# Design review: an antibody Fv against a DUF4274 protein

The target is a DUF4274 domain-containing protein from Erysipelotrichaceae.

Target sequence: MTYEDMQKQIDQYNWDDVFEFVKNLLNEPLCDLALAIKIFYLGDGYGFLINGNSCQNAWNTLMQKLYQDILAGKYKNNHPYEIPLTKVQVYKMKKMNIPPVFYEGYEGD

Starting Fv, with VH and VL each numbered sequentially: VH: QVQLVESGGGVVQPGRSLRLSCAASGFTFSDDDMHWVRQAPGKGLEWVALILNNGRFQYYSDSVKGRFTISRDNSKNTLYLQLKSLRPDDTAVYYCVGLDVYEDSYYLDHWGQGTLVTVSS VL: DIQMTQSPSSLSASIGDRVTITCRASRHIGNFLNWYQHKPGRAPKLLIYEASNLEAGVPSRFSGSGSGTDFTFTISSLQPEDFATYYCQQGNSARLAFGGGTKVDIK

In silico complex, binder last:
């Protein structure tokens, strides 16, 4: 599966569906930090980070795993990417001490 | 000084299209996330759309999603709103709004004076 | 989307009165709520950000309080220039929401 195929598939994914497809994309060898961050925000990663979460469900389990994998450096900076957040949202994340990887982006080499 | 000047409003029939423009000056336009906010006659403020500072991400209220398109040209310091399939309840003054956070501490917003769109048969 | 319920929709008051306006969010928004003043023919003006912080140049008679879902805006002693419509606005998400507004009229 090419990187472009993965991008198309996640753009078309219905987040009301089961998460096995998303888990499989996140485990693809070509899945880099750009794609992992894209997936995180398409799945409402901002809501996960800001609102806290007391519910244990499949969505929360996926997002917690993805959050930890991003922090642990599982994904490499192979493509430039921008963060789909407003300045106000970034300001809130900074106030909450959210790790910078979630709002800095990557312009490439 | 900071200025946002909307234009392109007018009277149109239902089902027609308009394109609104917002000319920005007095600040670094490419730094601001930009919104459209509208106010129907006798009603409150309603958020319409958002485009991020780099122009690559757009968000829409449910009332306009699929009918309106927000865009920007940072080289011309101009924000746009394409209004399609207009309905009488789209009648409103449309405001261009820029939002920023000064020194990671304070909200800073800029509002235009608005342009009137009237949709009537 | 987050719905903002603002009350009252209007009120009549005299100069010197204490005015109180409330706003309720449909879900928890922390303290990320702003208050705007809007006069006819003018752009809305930010008065209070993050629930309780006065914007620079805003008189101390304006105040805000609350967190989570319930917020209060107060004018301690109404002045002639304060007759306007007031809006709460949540900034917790990219998709902004305004309250329905409270028109403050002279009695």
């Amino acid at each position: 599966m090419t990187y472009e195929d993965m991008q198309k598939q996640i753009d078309q994914y219905n987040w009301d569906d089961v998460f096995e497809f998303v888990k499989n994309l996140l485990n693809e060898p070509l899945c880099d930090l750009a794609l992992a961050i894209k997936i995180f925000y398409l799945g409402d990663g901002y809501g996960f980070l800001i609102n806290g979460n007391s519910c244990q469900n499949a969505w929360n389990t996926l997002m917690q795993k993805l959050y930890q994998d991003i922090l642990a450096g599982k994904y490499k900076n192979n493509h430039p990417y921008e963060i789909p957040l407003t300045k106000v949202q970034v300001y809130k994340m900074k106030k909450m001490n959210i790790p910078p990887v979630f709002y800095e982006g990557y312009e490439g080499d | 000084q900071v200025q946002l000047v909307e234009s392109g409003g007018g009277v149109v029939q239902p089902g027609r299209s308009l394109r609104l423009s917002c000319a920005a000056s007095g600040f670094t336009f490419s730094d601001d996330d930009m919104h459209w906010v509208r106010q129907a006659p006798g009603k409150g403020l309603e958020w319409v759309a958002l485009i991020l500072n780099n122009g690559r991400f757009q968000y829409y209220s449910d009332s306009v999603k699929g009918r309106f398109t927000i865009s920007r040209d940072n080289s011309k310091n101009t924000l746009y709103l394409q209004l399609k399939s207009l309905r009488p309840d789209d009648t409103a003054v449309y405001y261009c709004v820029g939002l920023d956070v000064y020194e990671d501490s304070y909200y800073l917003d800029h509002w235009g004076q608005g342009t009137l769109v009237t949709v009537s048969s | 989307d987050i719905q903002m319920t603002q009350s009252p929709s209007s009120l009549s008051a005299s100069i010197g009165d204490r005015v109180t306006i409330t706003c309720r969010a449909s879900r928890h928004i922390g303290n990320f709520l702003n208050w705007y003043q809007h006069k006819p023919g003018r752009a809305p003006k930010l008065l209070i950000y993050e629930a309780s912080n006065l914007e620079a140049g805003v008189p101390s008679r304006f105040s805000g309080s609350g967190s989570g879902t319930d917020f209060t805006f107060t004018i301690s002693s109404l002045q002639p220039e304060d007759f306007a419509t007031y809006y709460c606005q949540q900034g917790n998400s990219a998709r902004l929401a305004f309250g329905g507004g409270t028109k403050v009229d002279i009695k």

All structures and binding outcomes here are computer predictions, not measurements.

## Trial 1: VH 105 and VL 32

When VH Ser105 to Gly and VL Phe32 to Met are introduced into the starting design, predicted binding improves. Both are carried forward.

In CDR-L1, the flexible methionine lies against target Lys92, as the phenylalanine did, and neighboring VL Asn31 gains a hydrogen bond to that lysine. Position 105, in CDR-H3, only grazes target Tyr91 before and after. VH Leu50 loses its packing on target Thr86, and VH Tyr107 on target Tyr91. Neither mutation can be credited separately.

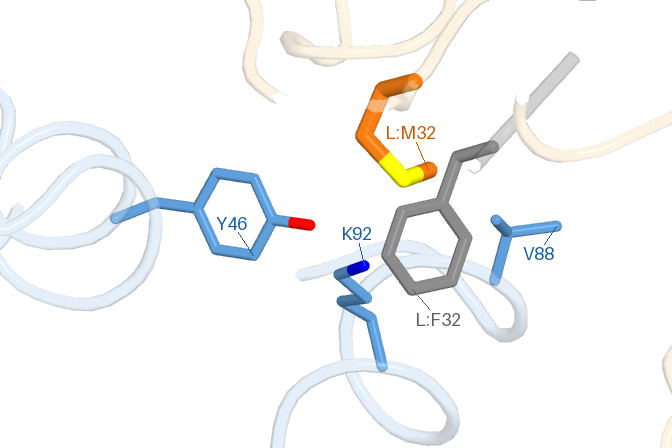
VL Phe32 to Met, with the old side chain gray, the new one orange, and target Tyr46, Val88 and Lys92 blue. In every panel, a dashed line is a polar contact in that particular model; some don't hold up in repeat predictions, and the text doesn't count them.

## Trial 2: VH 31 and 59

With the best design so far as the baseline, VH Asp31 to Leu with VH Tyr59 to Leu sharply lowers predicted affinity.

The variant has no reliable bound pose. Asp31, in CDR-H1, had hydrogen-bonded to target Lys87 through its backbone, and Tyr59, in CDR-H2, to the backbone of target Pro84. Leucine cannot replace tyrosine's hydroxyl or aspartate's charge near a lysine, so either mutation could be responsible.

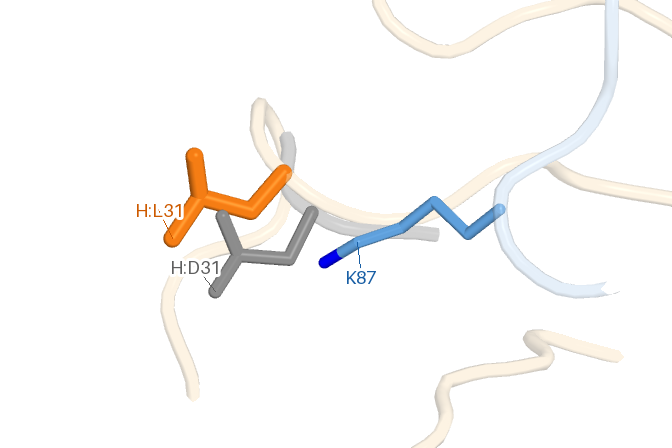
VH Asp31 to Leu beside target Lys87.

## Trial 3: VH 52

Consider VH Leu52 to Ile. Relative to the best design so far, predicted affinity is lowered.

This CDR-H2 leucine rests across target loop residues Pro84, Leu85 and Thr86, while isoleucine reaches only Thr86. The two are equally large and similarly hydrophobic, so shape is the likely issue: isoleucine branches closer to the backbone.

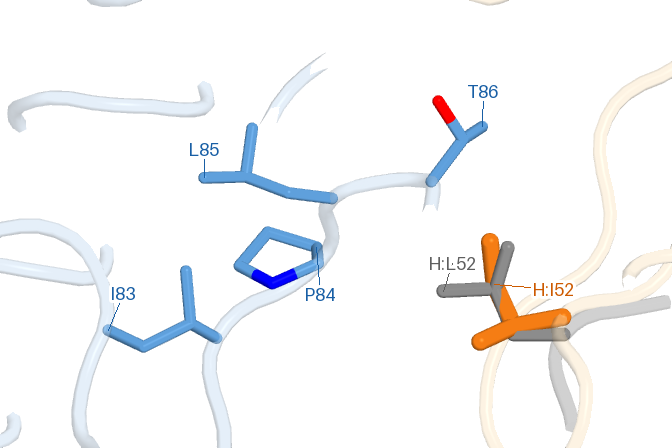
VH Leu52 to Ile with target Ile83, Pro84, Leu85 and Thr86.

## Trial 4: VL 31, 32 and 92

Relative to the best design so far, the combination of VL Asn31 to Gln, Met32 to Phe and Asn92 to Leu is expected to bind worse.

Gln31 loses the hydrogen bond to target Lys92, though the restored Phe32 still packs there and the VL Gly91 backbone picks up a bond to it. In CDR-L3, Leu92 settles against target Ile50, which asparagine only brushed, while VH Phe57 loses target Ile83. The new contacts apparently do not offset the losses.

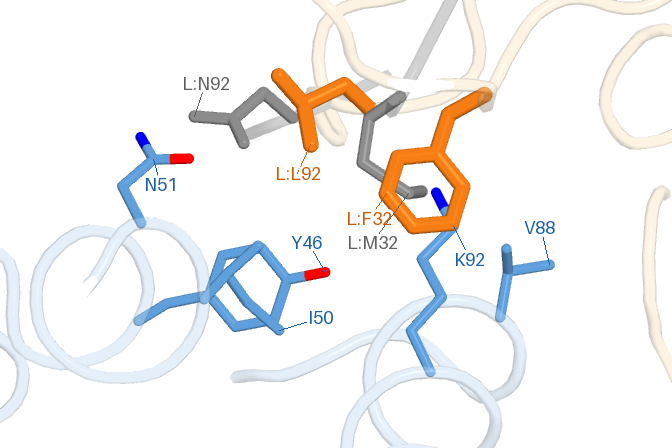
VL Asn92 to Leu and Met32 to Phe with target Tyr46, Ile50, Asn51, Val88 and Lys92.

## Trial 5: VH 57

The VH Phe57 to Leu variant is one to drop, with far weaker predicted binding.

The CDR-H2 ring covers target Glu82, Ile83 and Pro84, whereas leucine keeps only Pro84. VH Leu52 also slips off Pro84 and Leu85, and VH Tyr59 loses its hydrogen bond. New contacts from VH Gly105 to target Tyr91 and VL Asn92 to target Tyr46 do not compensate. The broad ring seems to seat its neighbors on the target loop.

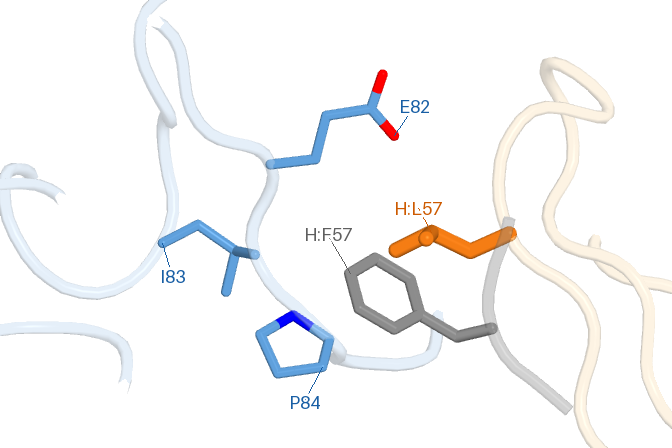
VH Phe57 to Leu with target Glu82, Ile83 and Pro84.

## Trial 6: VH 33

When VH Asp33 to Asn is introduced into the best design so far, predicted binding is weakened.

This CDR-H1 aspartate packs against target Thr86 and Lys87 and hydrogen-bonds to the Lys87 backbone, where the loop enters a helix. With asparagine, the Fv docks differently and position 33 just skims Thr86. Since the shape is nearly unchanged, the charged carboxylate probably matters.

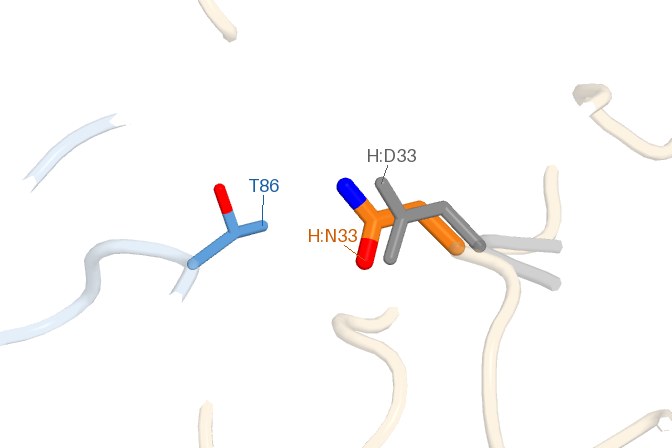
VH Asp33 to Asn near target Thr86, with the old binder superimposed on the new pose.

## Trial 7: VH 33 and 102

Against the same baseline, VH Asp33 to Ser with VH Tyr102 to Phe greatly lowers predicted affinity.

No dependable pose emerges. Serine is shorter than aspartate and uncharged, so it may be unable to hold the target Lys87 backbone. Tyr102, in CDR-H3, had only marginal contact with target Tyr91, making position 33 the likelier cause, though this trial does not isolate it.

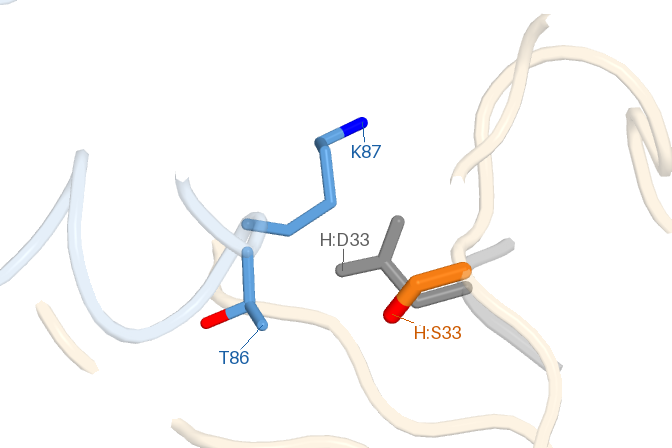
VH Asp33 to Ser with target Thr86 and Lys87, the variant superimposed on the earlier pose.

## Trial 8: VH 33

Consider VH Asp33 to Gln. Predicted affinity falls far below that of the best design so far.

The model cannot place this variant with confidence. Glutamine can hydrogen-bond, but it is neutral and longer than aspartate, which may leave it poorly matched to target Thr86 and Lys87.

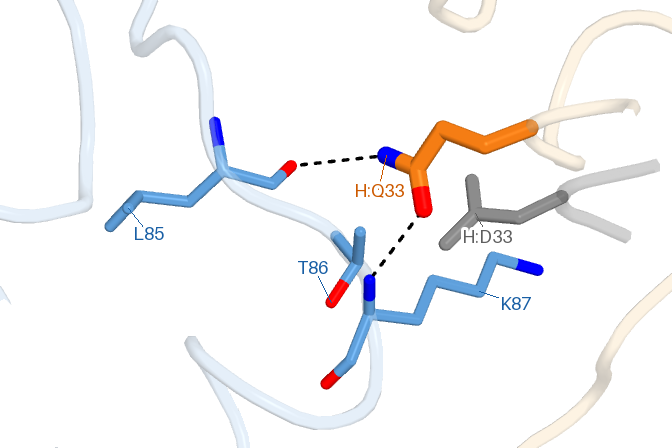
VH Asp33 to Gln with target Leu85, Thr86 and Lys87.

## Trial 9: VH 33

Relative to the best design so far, VH Asp33 to Thr is expected to bind much worse.

Again the pose is uncertain. Threonine offers a hydroxyl on a short, branched side chain in place of the carboxylate at target Lys87. Together, the replacements suggest that polarity is not enough, and that aspartate's charge and geometry both count.

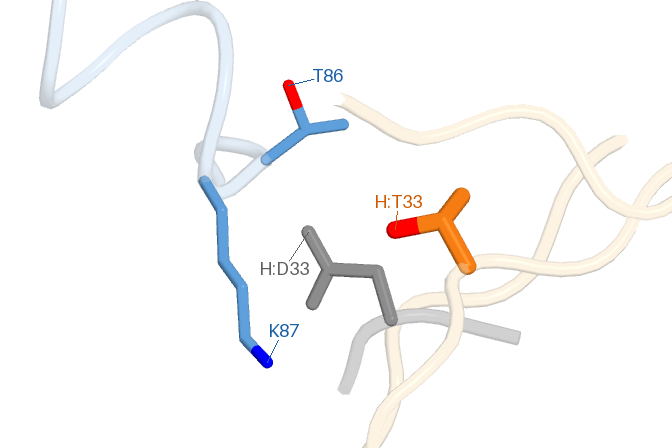
VH Asp33 to Thr with target Thr86 and Lys87.

## Trial 10: VH 107 and VL 28

The variant with VH Tyr107 to Trp and VL His28 to Ser is predicted to bind worse and is dropped.

Tyr107, in CDR-H3, packs against target Val88, but tryptophan makes no stable target contact. Position 28, in CDR-L1, stays at the fringe of target Asn51. The larger ring may not fit beside Val88, although a contribution from the serine cannot be excluded.

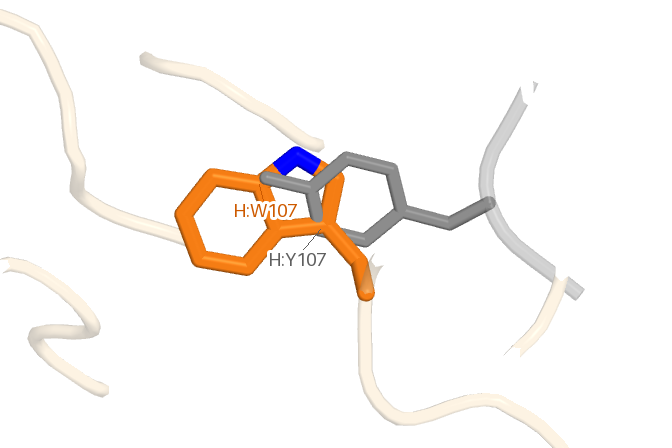
VH Tyr107 to Trp, with the old binder superimposed on the new pose and no target residue near enough to draw.

## Trial 11: VL 91

When VL Gly91 to Val is introduced into the best design so far, predicted binding is improved. The valine is kept.

Glycine at this CDR-L3 position has no lasting target contact. Valine packs against Val88 on the target helix, and VL Met32 now does too. A compact hydrophobic side chain appears to fill unused space and enclose Val88 more fully.

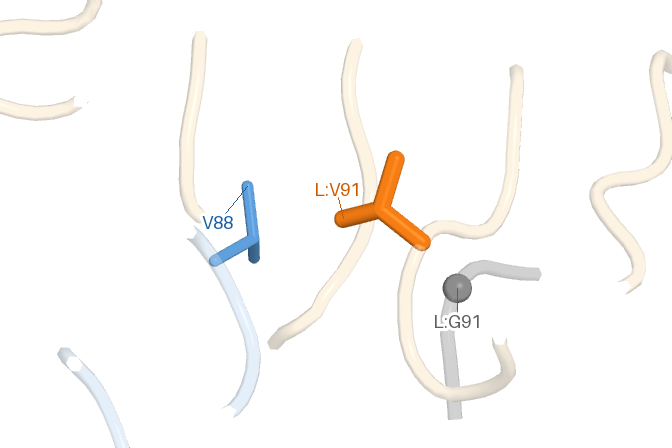
VL Gly91 to Val beside target Val88.

## Trial 12: VH 53 and 102, VL 92

With the Val91 design as the baseline, VH Asn53 to His, VH Tyr102 to Asp and VL Asn92 to Asp together raise predicted affinity. All are carried forward.

In CDR-H2, His53 packs against target Lys87, which asparagine scarcely reached. VL Asp92 retains a backbone hydrogen bond to target Gln89 and adds a hydrogen bond to target Tyr46. Position 102 remains peripheral to target Tyr91. Added negative charge may also suit this lysine-rich helix, but the individual contributions are unresolved.

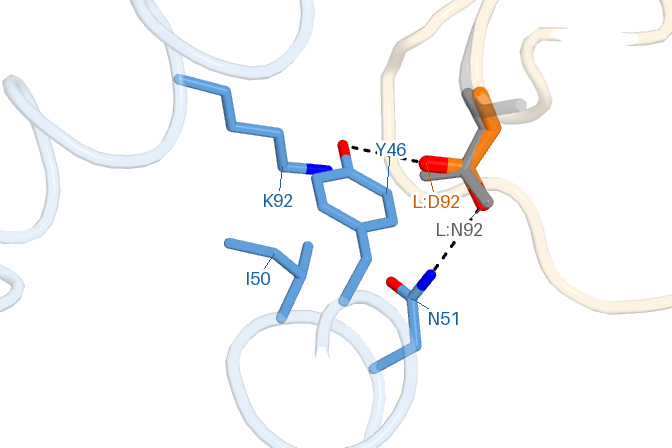
VL Asn92 to Asp with target Tyr46, Ile50, Asn51 and Lys92.

## Trial 13: VL 53

Consider VL Asn53 to Lys. Relative to the best design so far, predicted affinity is essentially unchanged, so asparagine stays.

The CDR-L2 asparagine has no persistent target contact, and lysine puts a positive charge near target Lys95. The contacts do not explain why this is tolerated, though flexible lysines may simply avoid each other.

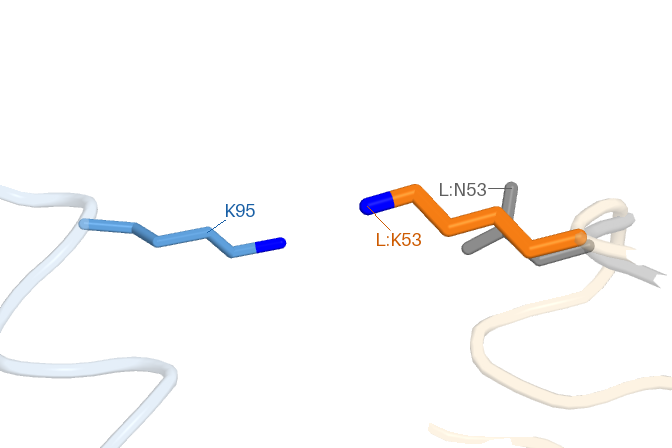
VL Asn53 to Lys near target Lys95.

## Trial 14: VH 52, VL 30 and 94

Relative to the best design so far, combining VH Leu52 to Glu, VL Gly30 to Arg and VL Ala94 to Leu is expected to bind far worse.

No credible pose results. Glutamate puts a charge where leucine packed against target Pro84, Leu85 and Thr86, a plausible cause. However, the other mutations add bulk: Gly30, in CDR-L1, had no consistent contact, and Ala94, in CDR-L3, only brushed target Thr86 and Gln89.

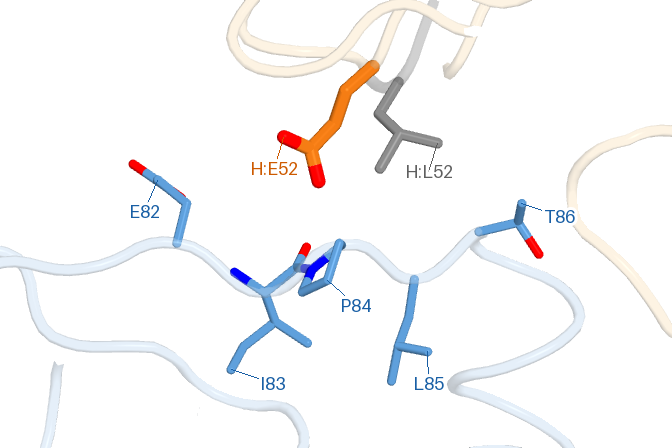
VH Leu52 to Glu with target Glu82 through Thr86, the variant superimposed on the earlier pose.

## Trial 15: VH 100

The VH Asp100 to Trp variant is dropped, as its predicted binding is weaker.

This CDR-H3 aspartate forms a salt bridge with target Lys87, and tryptophan finds no stable contact in exchange. VH Val101 also leaves Lys87, and VL Met32 leaves target Val88. Losing the charge pair is the simplest explanation.

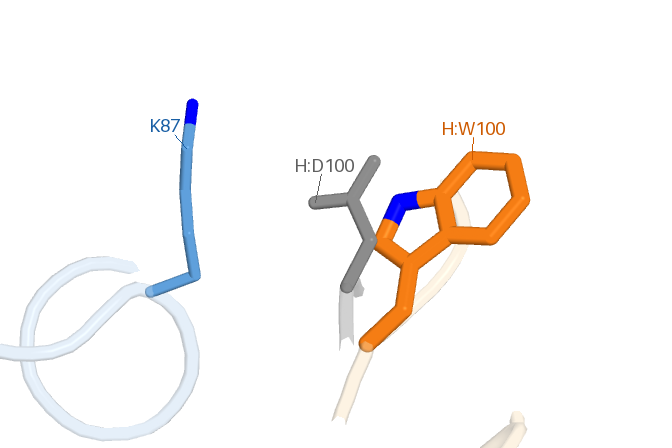
VH Asp100 to Trp beside target Lys87.

## Trial 16: VH 33 and 100

When VH Asp33 to Asn and VH Asp100 to Ile are introduced together, predicted binding is greatly weakened, and the best design so far stands.

This removes both the carboxylate at the target Lys87 backbone and the one pairing with its side chain. Earlier single mutations at these positions still gave a pose, while this variant has no trustworthy one, suggesting that the aspartates jointly anchor Lys87.

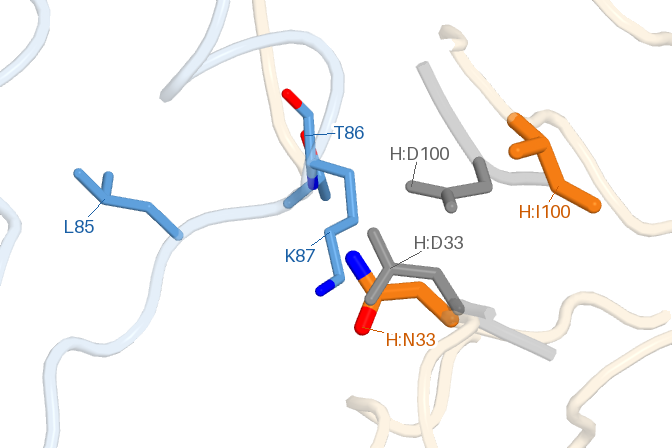
VH Asp33 to Asn and Asp100 to Ile with target Leu85, Thr86 and Lys87.

## Trial 17: VH 52, VL 31 and 92

Against the best design so far, VH Leu52 to Phe, VL Asn31 to Ile and VL Asp92 to Ser together lower predicted affinity substantially.

Phe52 preserves the packing on target Pro84, Leu85 and Thr86. Ser92 keeps the backbone bond to target Gln89 but loses the bond to target Tyr46. Ile31 grazes target Lys92, where asparagine no longer had a stable contact. The VH Val101 contact with target Lys87 and the VL Met32 contact with target Val88 disappear, while the VL His28 backbone bonds to target Asn51. Losing Asp92 may contribute, but these shifts do not clearly explain so large a drop.

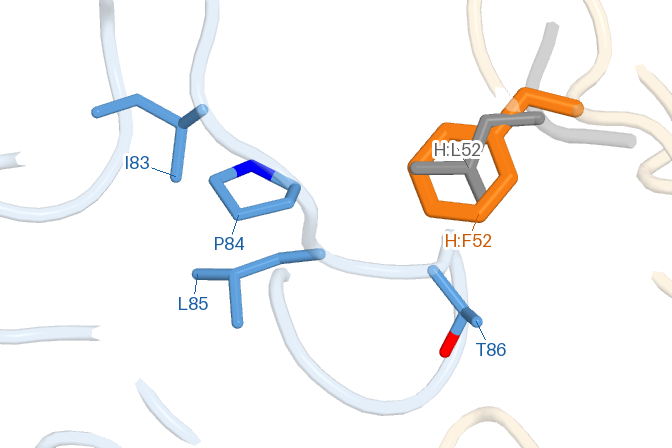
VH Leu52 to Phe with target Ile83, Pro84, Leu85 and Thr86.

## Trial 18: VH 107

Consider VH Tyr107 to Met. Predicted affinity is about level with the best design so far, and tyrosine is retained.

Methionine also packs against target Val88, so an aromatic ring seems unnecessary. VH Leu99 and VL Met32 lose contact with Val88, and VH Val101 with target Lys87, at no evident cost. That cautions against blaming the Met32 and Val101 losses for the results of trials 15 and 17.

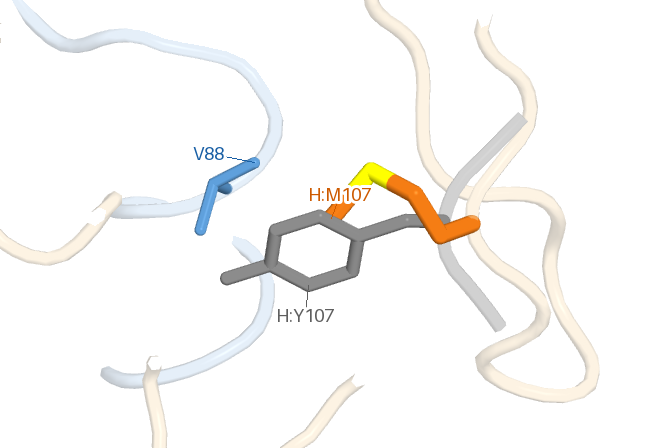
VH Tyr107 to Met beside target Val88.

## The best design and what the target wants

The best design comes from trial 12 and is predicted to bind far better than the start, with a confidently modelled interface. It carries VH Asn53 to His, Tyr102 to Asp and Ser105 to Gly, plus VL Phe32 to Met, Gly91 to Val and Asn92 to Asp.

Final sequence: VH: QVQLVESGGGVVQPGRSLRLSCAASGFTFSDDDMHWVRQAPGKGLEWVALILHNGRFQYYSDSVKGRFTISRDNSKNTLYLQLKSLRPDDTAVYYCVGLDVDEDGYYLDHWGQGTLVTVSS VL: DIQMTQSPSSLSASIGDRVTITCRASRHIGNMLNWYQHKPGRAPKLLIYEASNLEAGVPSRFSGSGSGTDFTFTISSLQPEDFATYYCQQVDSARLAFGGGTKVDIK

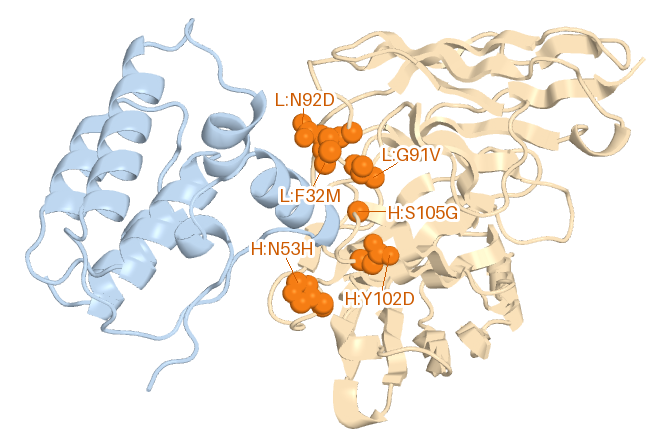
The whole final complex, with the target pale blue, the binder pale orange and side chains that differ from the start as orange spheres.

The predictions favor anchoring target Lys87 with aspartates: VH Asp33 at its backbone and VH Asp100 at its charged tip, with VH His53 packed alongside. Along the target loop from Glu82 to Thr86, they favor a broad ring at VH 57 and leucine at VH 52, with VH Tyr59 bonding to the Pro84 backbone.

Target Val88 is best served by hydrophobic side chains, with valine at VL 91 and tyrosine or methionine at VH 107. VL Met32 against target Lys92 and VL Asp92 against target Tyr46 also belong to the favored design, though neither was tested alone.

The predictions argue against neutral replacements for VH Asp33 or Asp100, leucine in place of the VH 57 ring, and isoleucine at VH 52. On evidence from combined mutations only, they also discourage glutamate at VH 52 and tryptophan at VH 107.